# Substitutions in an antibody Fv against a GNAT family N-acetyltransferase

The target is a GNAT family N-acetyltransferase from Pseudoalteromonas.

Target sequence: MNITVRRAKLDELEWVNKQYERIGFRPSQSNREVIAIALLDGKKVVLGRLQRIDSSNAELGGMYVNEHFRGRKLAESIVRFLLKHTKQYEHLYCLPFSHLADFYQRFGFHLTTNQQIPKAIIEKHQWCNKTYEHETYLFELHLPT

Starting Fv, numbered sequentially along each chain: VH: QVQLVQSGAEVKKPGSSVKVSCKASGGDFDDYLVSWVRQAPGQGLEWMGSILSGGIYTNYAQKFQGRVTITADESTSTAYMELSSLRSEDTAVYYCARPLPEDSGHWGQGTLVTVSS VL: DIQMTQSPSSVSASVGDRVTITCRASQGIYEFLNWYQQKPGKAPKLLIYAASKLQSGVPSRFSGSGSGTDFTLTISSLQPEDFATYYCQQRARDGTFGQGTKVEIK

Structure prediction before any mutation:
């Protein structure tokens, strides 16, 4: 089994957004995001993304796992890859469903403070809780500068 | 099975520093959240800080911010906690721990640090 | 830091008694609360995680409940090996502990 994790190519964006549409996620834009793809024996099996919010803040999310290749290890490899692209940011946010929260806590994500959270994140968190059946949490990770 | 083995007991003078090590054996250190917790004689547990051993995350309790430094060395599977400007109140047993359930909540054996003149 | 207030500070009980320990967070922490048991000279042992989930190998007489700010550990029928000190820990941010509850023989 050969596992490779890399950044999505520009010509893969349509395929990426087809997957996100199927699961009800907002589409990705290549100019504001690092999109990671995990390949198992050359087949695209896991997605994740790091979305720029502003100069200091980004969101880690957009986790999609092909149902035939479900596994915590593949999802973890995507998170580790995305975390390598965070040097310019001071804060990361993620909006996990409540039943997935402990997965993100393994990477140091934790409950947010009530100060200086980007408005876009607050609004997305509210939107997620109106849109999805599962309760969505609001986590952050403070990055060393 | 991961085992956490800590460095031995130390006696320190006020104003000095101590560096306690925590070596993981039988496992990979790269993906582990390691926490440091201390317990003064007859007192409760006090969280000091945590590090993700891959190096991108550290978080310190406000009480210890500025005095504690937590680091990790992946090549030796070892985490370190260094506490500076020691006072007699810092006399305690210092534990390293992996508190996540999938790691069975492993704790090191503890390291007694005694601060006395 | 999120403050954790645990009560009572001690309880005197007999084998077979039902023991209830509470823990209150200074702000909402969802279900991110652990319970630990500690015996003298030993490192703490994880009993309950995510407020209510029993760690593998922990007897079913231990149970946890609560979410948000108010949490409870219950020992339904106290056994001789349960005389120990119990701690809550929030895992939502900064990892702070409650001050502990000592369960002693009456």
């Amino acid at each position: 089994m050969n596992i490779t994790v890399r950044r999505a190519k520009l010509d893969e964006l349509e395929w990426v957004n087809k997957q996100y549409e199927r699961i009800g996620f907002r589409p990705s834009q290549s100019n504001r995001e690092v999109i990671a793809i995990a390949l198992l024996d050359g087949k695209k099996v896991v997605l994740g993304r790091l979305q720029r919010i502003d100069s200091s803040n980004a969101e880690l999310g957009g986790m999609y796992v092909n149902e035939h290749f479900r596994g915590r290890k593949l999802a973890e490899s995507i998170v580790r890859f995305l975390l390598k692209h965070t040097k310019q940011y001071e804060h990361l946010y993620c909006l996990p469903f409540s039943h997935l929260a402990d997965f993100y806590q393994r990477f140091g994500f934790h409950l947010t403070t009530n100060q200086q959270i980007p408005k876009a994140i607050i609004e997305k968190h509210q939107w997620c809780n109106k849109t999805y059946e599962h309760e969505t949490y609001l986590f952050e990770l403070h990055l060393p500068t | 099975q991961v085992q956490l083995v800590q460095s031995g007991a130390e006696v320190k003078k006020p104003g000095s520093s101590v560096k306690v090590s925590c070596k993981a054996s039988g496992g990979d250190f790269d993906d582990y959240l390691v926490s440091w917790v201390r317990q003064a004689p007859g007192q409760g547990l006090e969280w000091m800080g945590s590090i993700l051993s891959g190096g991108i995350y550290t978080n310190y309790a406000q009480k210890f911010q500025g005095r504690v430094t937590i680091t990790a060395d992946e090549s030796t599977s070892t985490a370190y906690m260094e506490l500076s400007s020691l006072r007699s109140e810092d006399t305690a047993v210092y534990y390293c721990a992996r508190p996540l359930p999938e790691d069975s909540g492993h704790w090191g054996q503890g390291t007694l640090v005694t601060v006395s003149s | 830091d999120i403050q954790m207030t645990q009560s009572p500070s001690s309880v005197s009980a007999s084998v077979g008694d039902r023991v209830t320990i509470t823990c209150r967070a200074s702000q909402g922490i969802y279900e991110f609360l652990n319970w630990y048991q500690q015996k003298p000279g030993k490192a703490p042992k994880l009993l309950i995680y995510a407020a209510s989930k029993l760690q593998s190998g922990v007897p079913s007489r231990f149970s946890g409940s609560g979410s948000g700010t108010d949490f409870t550990l219950t020992i339904s029928s106290l056994q001789p090996e349960d005389f120990a000190t119990y701690y809550c820990q929030q895992r939502a941010r900064d990892g702070t502990f409650g001050q502990g509850t000592k369960v002693e023989i009456k």

All structures and binding effects described here were computed, not measured.

## Step 1: VL E31->K

VL E31->K, in CDR-L1, decreased predicted affinity. The glutamate had rested against target Y137 and hydrogen-bonded to it, whereas lysine found no stable partner. A carboxylate can accept a hydrogen bond from a tyrosine hydroxyl and a charged lysine cannot, which may explain the loss. The starting design remained the reference.

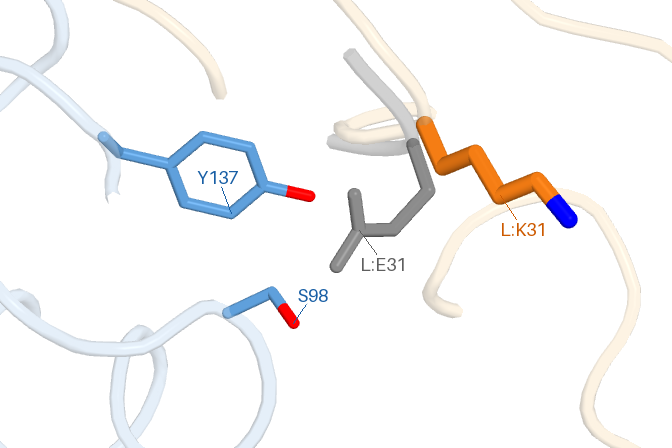
VL E31->K near target S98 and Y137, with the old side chain gray, the new one orange and target residues blue. Only one of the repeated predictions is pictured each time, with dashes for its possible hydrogen bonds; a bond that most other predictions lack is treated as absent in the text.

## Step 2: VH E102->D

Shortening this CDR-H3 acid left the ranking essentially unchanged. Aspartate kept the salt bridges to target R72 and R106, though it no longer lay snugly along R106. Charge seemed to matter more than reach, and the reference kept E102.

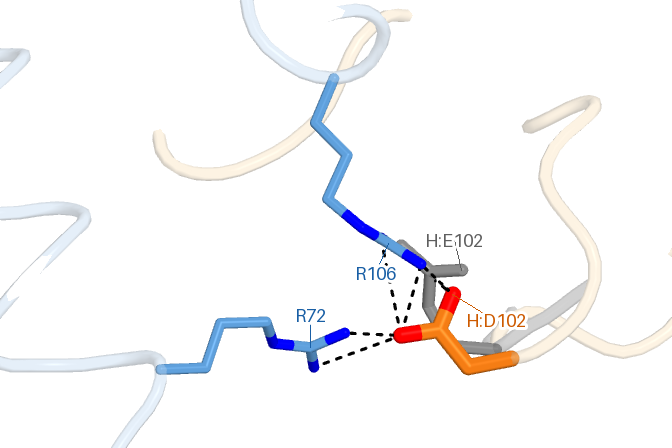
VH E102->D with target R72 and R106.

## Step 3: VH I56->L

With VH I56->L in CDR-H2, predicted affinity held about level. Isoleucine had only grazed target L143 and P144, while leucine settled against L83 and P144. The closer contact brought no evident benefit and was not kept.

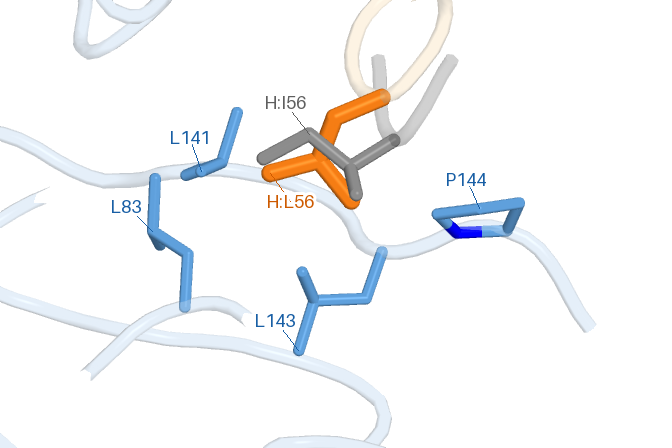
VH I56->L among target L83, L141, L143 and P144.

## Step 4: VH I56->T

Threonine at the same position also ranked alongside the reference. It merely brushed target P144. Since a smaller, polar residue served as well, the isoleucine's light contacts probably contributed little. The reference was unchanged.

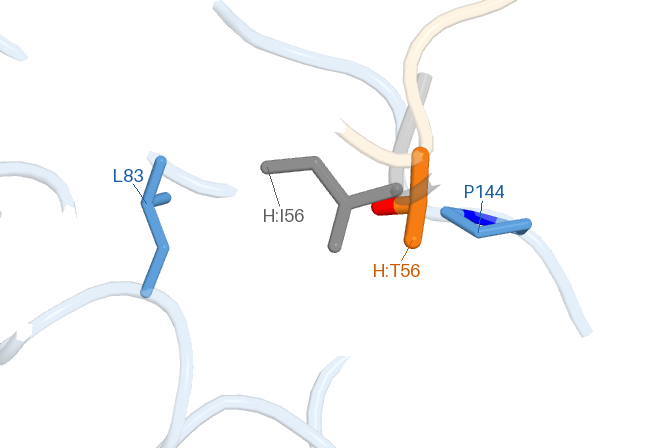
VH I56->T near target L83 and P144.

## Step 5: VL R93->Y

VL R93->Y, in CDR-L3, came out ahead in the prediction and became the reference. Arginine had lain against target H110 and L111, hydrogen-bonded to H110 and the L111 backbone, and formed a salt bridge with E140. Tyrosine gave up those polar bonds and leaned on L111 and T113. VL F32 also reached L111, while VH E102 came near a like charge, target D102.

Exposed polar bonds compete with water and can be worth less than they appear. Covering the hydrophobic L111 with aromatic rings may have been the better trade.

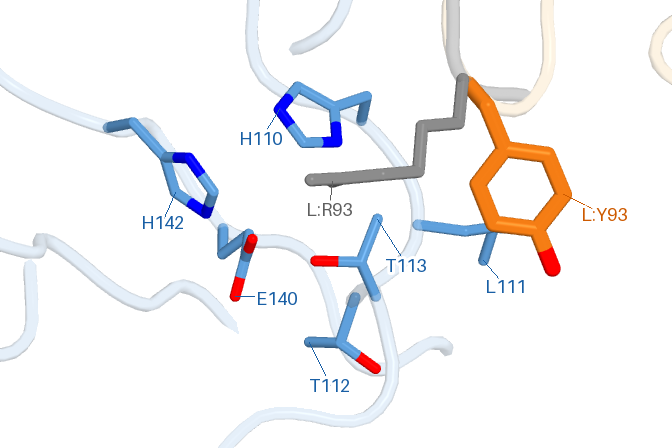
VL R93->Y beside target H110, L111, T113 and E140.

## Step 6: VH Y57->I

Predicted affinity increased with VH Y57->I in CDR-H2, and the substitution was carried forward. Tyrosine had touched target G108 and L141; isoleucine retained only L141, on a strand. Contacts from VH I56 to target L83 and from VL F32 to target L111 also disappeared. These losses do not explain the gain, although a compact aliphatic side chain may fit the leucine better.

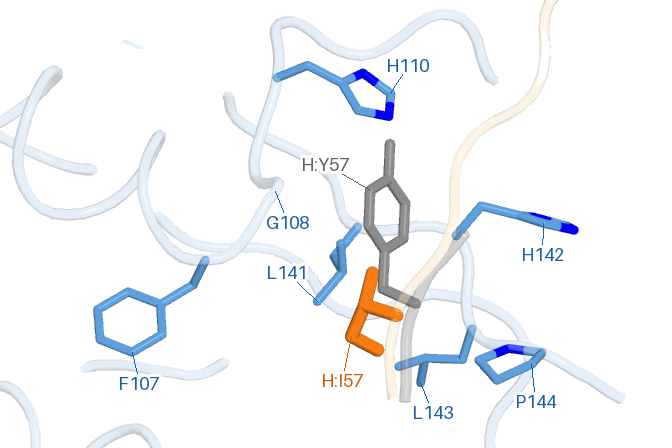
VH Y57->I with target G108, L141 and neighboring residues.

## Step 7: VH G55->F

VH G55->F, also in CDR-H2, made the design more likely to bind, by the model. Glycine had made no lasting contact, but phenylalanine lay against R80 and L83 on a target helix. VH L33 also came to rest on target G108.

An aromatic ring can cover both a leucine and the long side chain of an arginine, so it probably took up unused surface. This design became the reference.

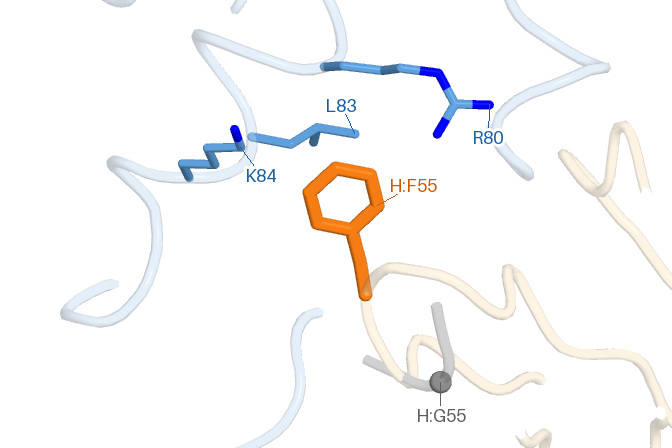
VH G55->F by target R80, L83 and K84, with the old binder laid onto the new pose.

## Step 8: VH L33->D

VH L33->D, in CDR-H1, ranked lower and was dropped. The leucine's contact with target G108 gave way to a hydrogen bond between the backbones of VH D33 and target R106. That bond did not use the carboxylate, so the design plausibly lost a close nonpolar fit and gained a charge with no partner.

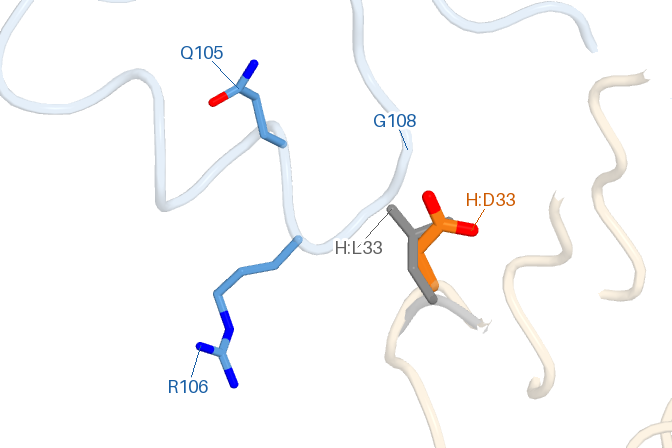
VH L33->D near target Q105, R106 and G108.

## Step 9: VH E102->D

Repeated on the newer reference, VH E102->D again made little difference to predicted affinity. Glutamate had paired with target R106 while sitting near the like-charged target D102. Aspartate escaped that proximity and bridged to both R72 and R106. Elsewhere, VH D31 nestled against target R80 and VH F55 against target K84. These apparent gains did not translate into a higher rank, so the glutamate stayed.

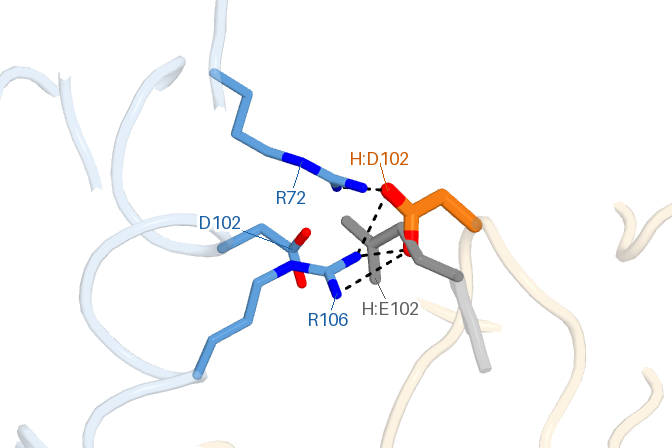
VH E102->D with target R72, D102 and R106.

## Step 10: VH I57->T

The design carrying VH I57->T came out behind in the prediction. Both residues touched target L141, so the contacts alone do not account for the difference. Threonine is branched like isoleucine but smaller and polar, and probably made a poorer partner for leucine. Together with step 6, this suggested a preference for a medium-sized aliphatic residue, and I57 was retained.

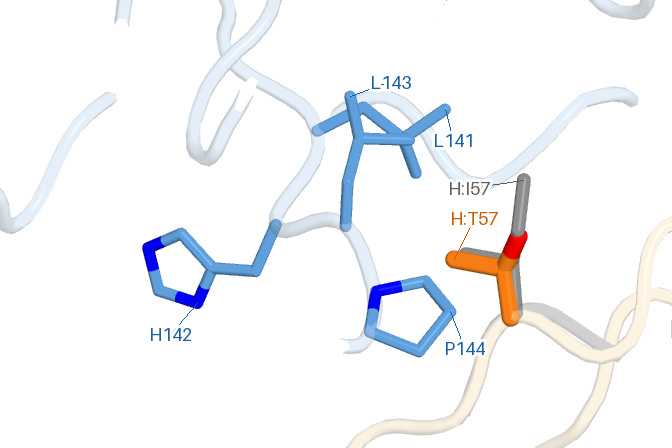
VH I57->T beside target L141, H142, L143 and P144.

## Step 11: VH L52->K

Predicted affinity decreased sharply with VH L52->K in CDR-H2. Leucine had sat against target F107. Lysine still touched F107 and also reached R106, but it brought a positive charge close to target R80, and VH L33 lost its contact with target G108. Repulsion, along with the cost of placing a charge in a hydrophobic contact, was the likely cause. The reference kept its leucine.

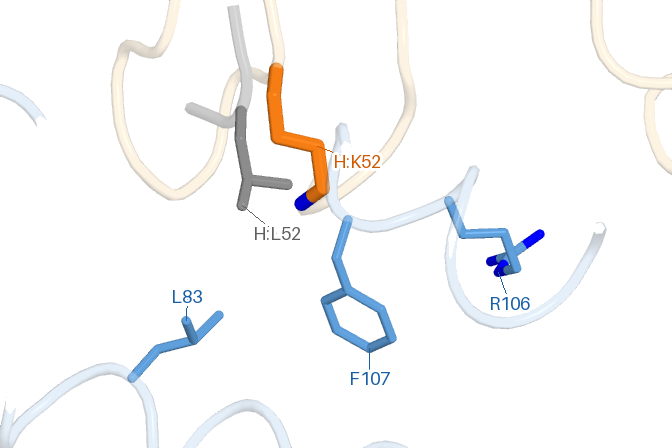
VH L52->K among target L83, R106 and F107.

## Step 12: VH F55->I

VH F55->I ranked below the reference and was discarded. Isoleucine kept the contact with target L83 but lost the one with R80. Nearby, VH D31 leaned on target R80, VH L33 formed a backbone hydrogen bond with target R106, and VH D30 approached the like-charged target E76. Having outranked both glycine and isoleucine, phenylalanine seemed to owe its advantage to spanning both helix residues.

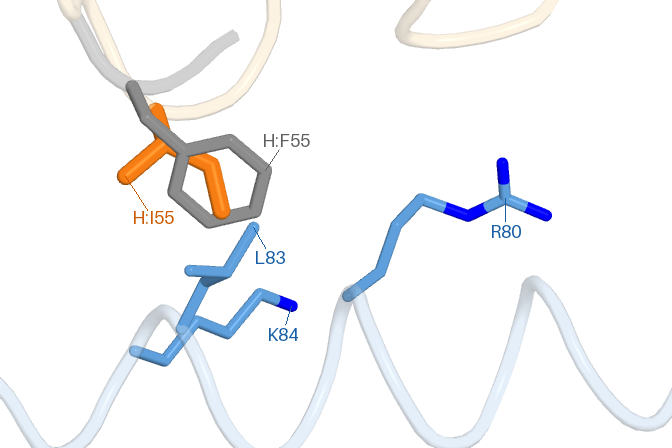
VH F55->I by target R80, L83 and K84.

## Step 13: VH I56->A

VH I56->A increased predicted affinity and gave a new reference. Alanine, like isoleucine, only skimmed target P144, but neighboring VH I57 gained a contact with target L143. The benefit may have been indirect, with less bulk letting the loop settle closer. Leucine and threonine had been neutral here, but they were tested before positions 55 and 57 changed, so the comparison was imperfect.

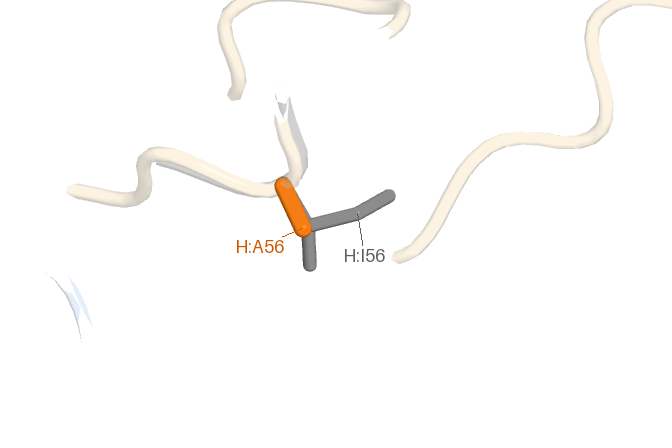
VH I56->A, with no target residue close enough to be drawn.

## Step 14: VH L33->Y

By the model, VH L33->Y left the design less likely to bind, and it was not adopted. Tyrosine touched target G108 as leucine had, but VH E102 lost its salt bridge to target R106 and VL Y93 lost contact with target T112. The larger ring may have nudged the interface out of place. With aspartate also behind, this site appeared to suit a nonpolar residue of moderate size.

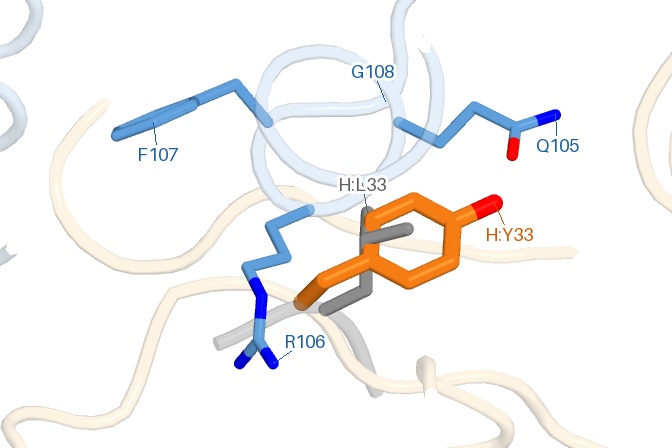
VH L33->Y near target Q105, R106, F107 and G108.

## Step 15: VL A92->G

The prediction hardly moved for VL A92->G in CDR-L3. Glycine lost the alanine's nonpolar contact with target L111 but preserved the hydrogen bond between their backbones. The methyl group therefore seemed dispensable, though the reference kept it.

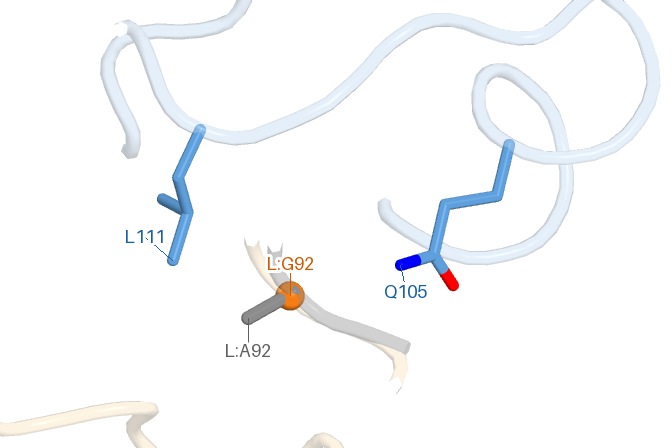
VL A92->G with target Q105 and L111.

## Step 16: VH D31->S

VH D31->S, in CDR-H1, finished about even with the reference and was not kept. Aspartate had formed a salt bridge with target R80 while lying near the negative E76. Serine simply rested against R80, and VL Y93 lost its contact with target T112. Removing an attraction and a repulsion together may have canceled out.

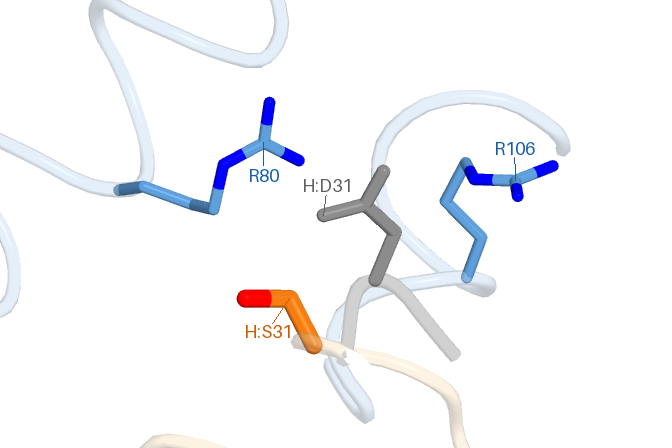
VH D31->S near target R80 and R106.

## Step 17: VL Y30->P

Predicted affinity was much the same after VL Y30->P in CDR-L1. Proline maintained the tyrosine's contacts with target L111 and Y137 but missed E135, while VH D28 gained a salt bridge to target K73. A small nonpolar ring appeared sufficient, although the new bridge could have masked a loss. The reference retained Y30.

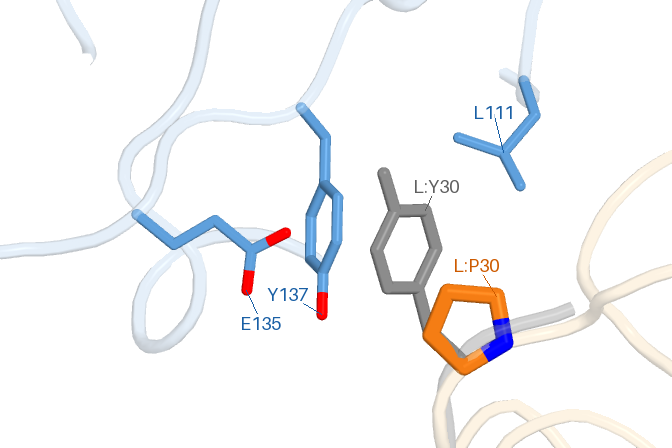
VL Y30->P beside target L111, E135 and Y137.

## The final design

The best design was the reference from step 13, carrying VL R93->Y, VH Y57->I, VH G55->F and VH I56->A. It ranked far higher than the start, and its interface was predicted with confidence.

Final sequence: VH: QVQLVQSGAEVKKPGSSVKVSCKASGGDFDDYLVSWVRQAPGQGLEWMGSILSGFAITNYAQKFQGRVTITADESTSTAYMELSSLRSEDTAVYYCARPLPEDSGHWGQGTLVTVSS VL: DIQMTQSPSSVSASVGDRVTITCRASQGIYEFLNWYQQKPGKAPKLLIYAASKLQSGVPSRFSGSGSGTDFTLTISSLQPEDFATYYCQQRAYDGTFGQGTKVEIK

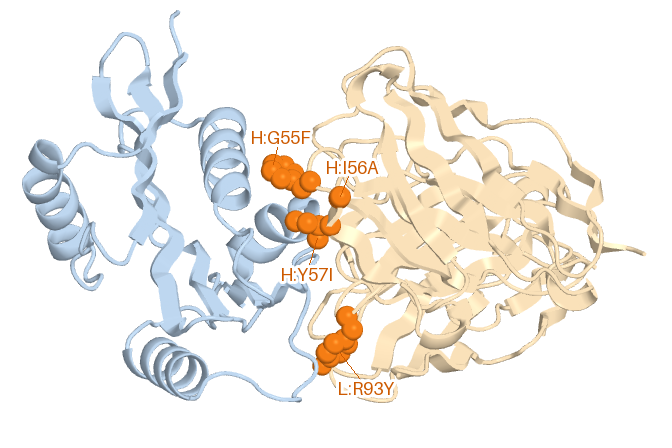
The final complex, with the target pale blue, the binder pale orange and side chains that differ from the start as orange spheres.

## What the predictions favor

On VH, the predictions favored well-fitted hydrophobic side chains: leucine at 52 against target F107, phenylalanine at 55 across R80 and L83, isoleucine at 57 against L141 and L143, and leucine at 33 over G108. Alanine did best at 56, which barely met the target. Either acid served at VH 102, opposite target R106.

On VL, they favored tyrosine at 93 against target L111 and glutamate at 31, hydrogen-bonded to Y137. VH D31, VL Y30 and VL A92 each tolerated a smaller residue. VH L100 (against target R106), VL F32 (against A101, Q105, Y137 and F139) and VL R91 (a backbone hydrogen bond with Q105) also carried the modeled interface but were never varied.

Above all, the predictions argued against a positive charge at VH 52, near target R80. They also disfavored lysine at VL 31, an acid or bulky ring at VH 33, glycine or isoleucine at VH 55, and tyrosine or threonine at VH 57.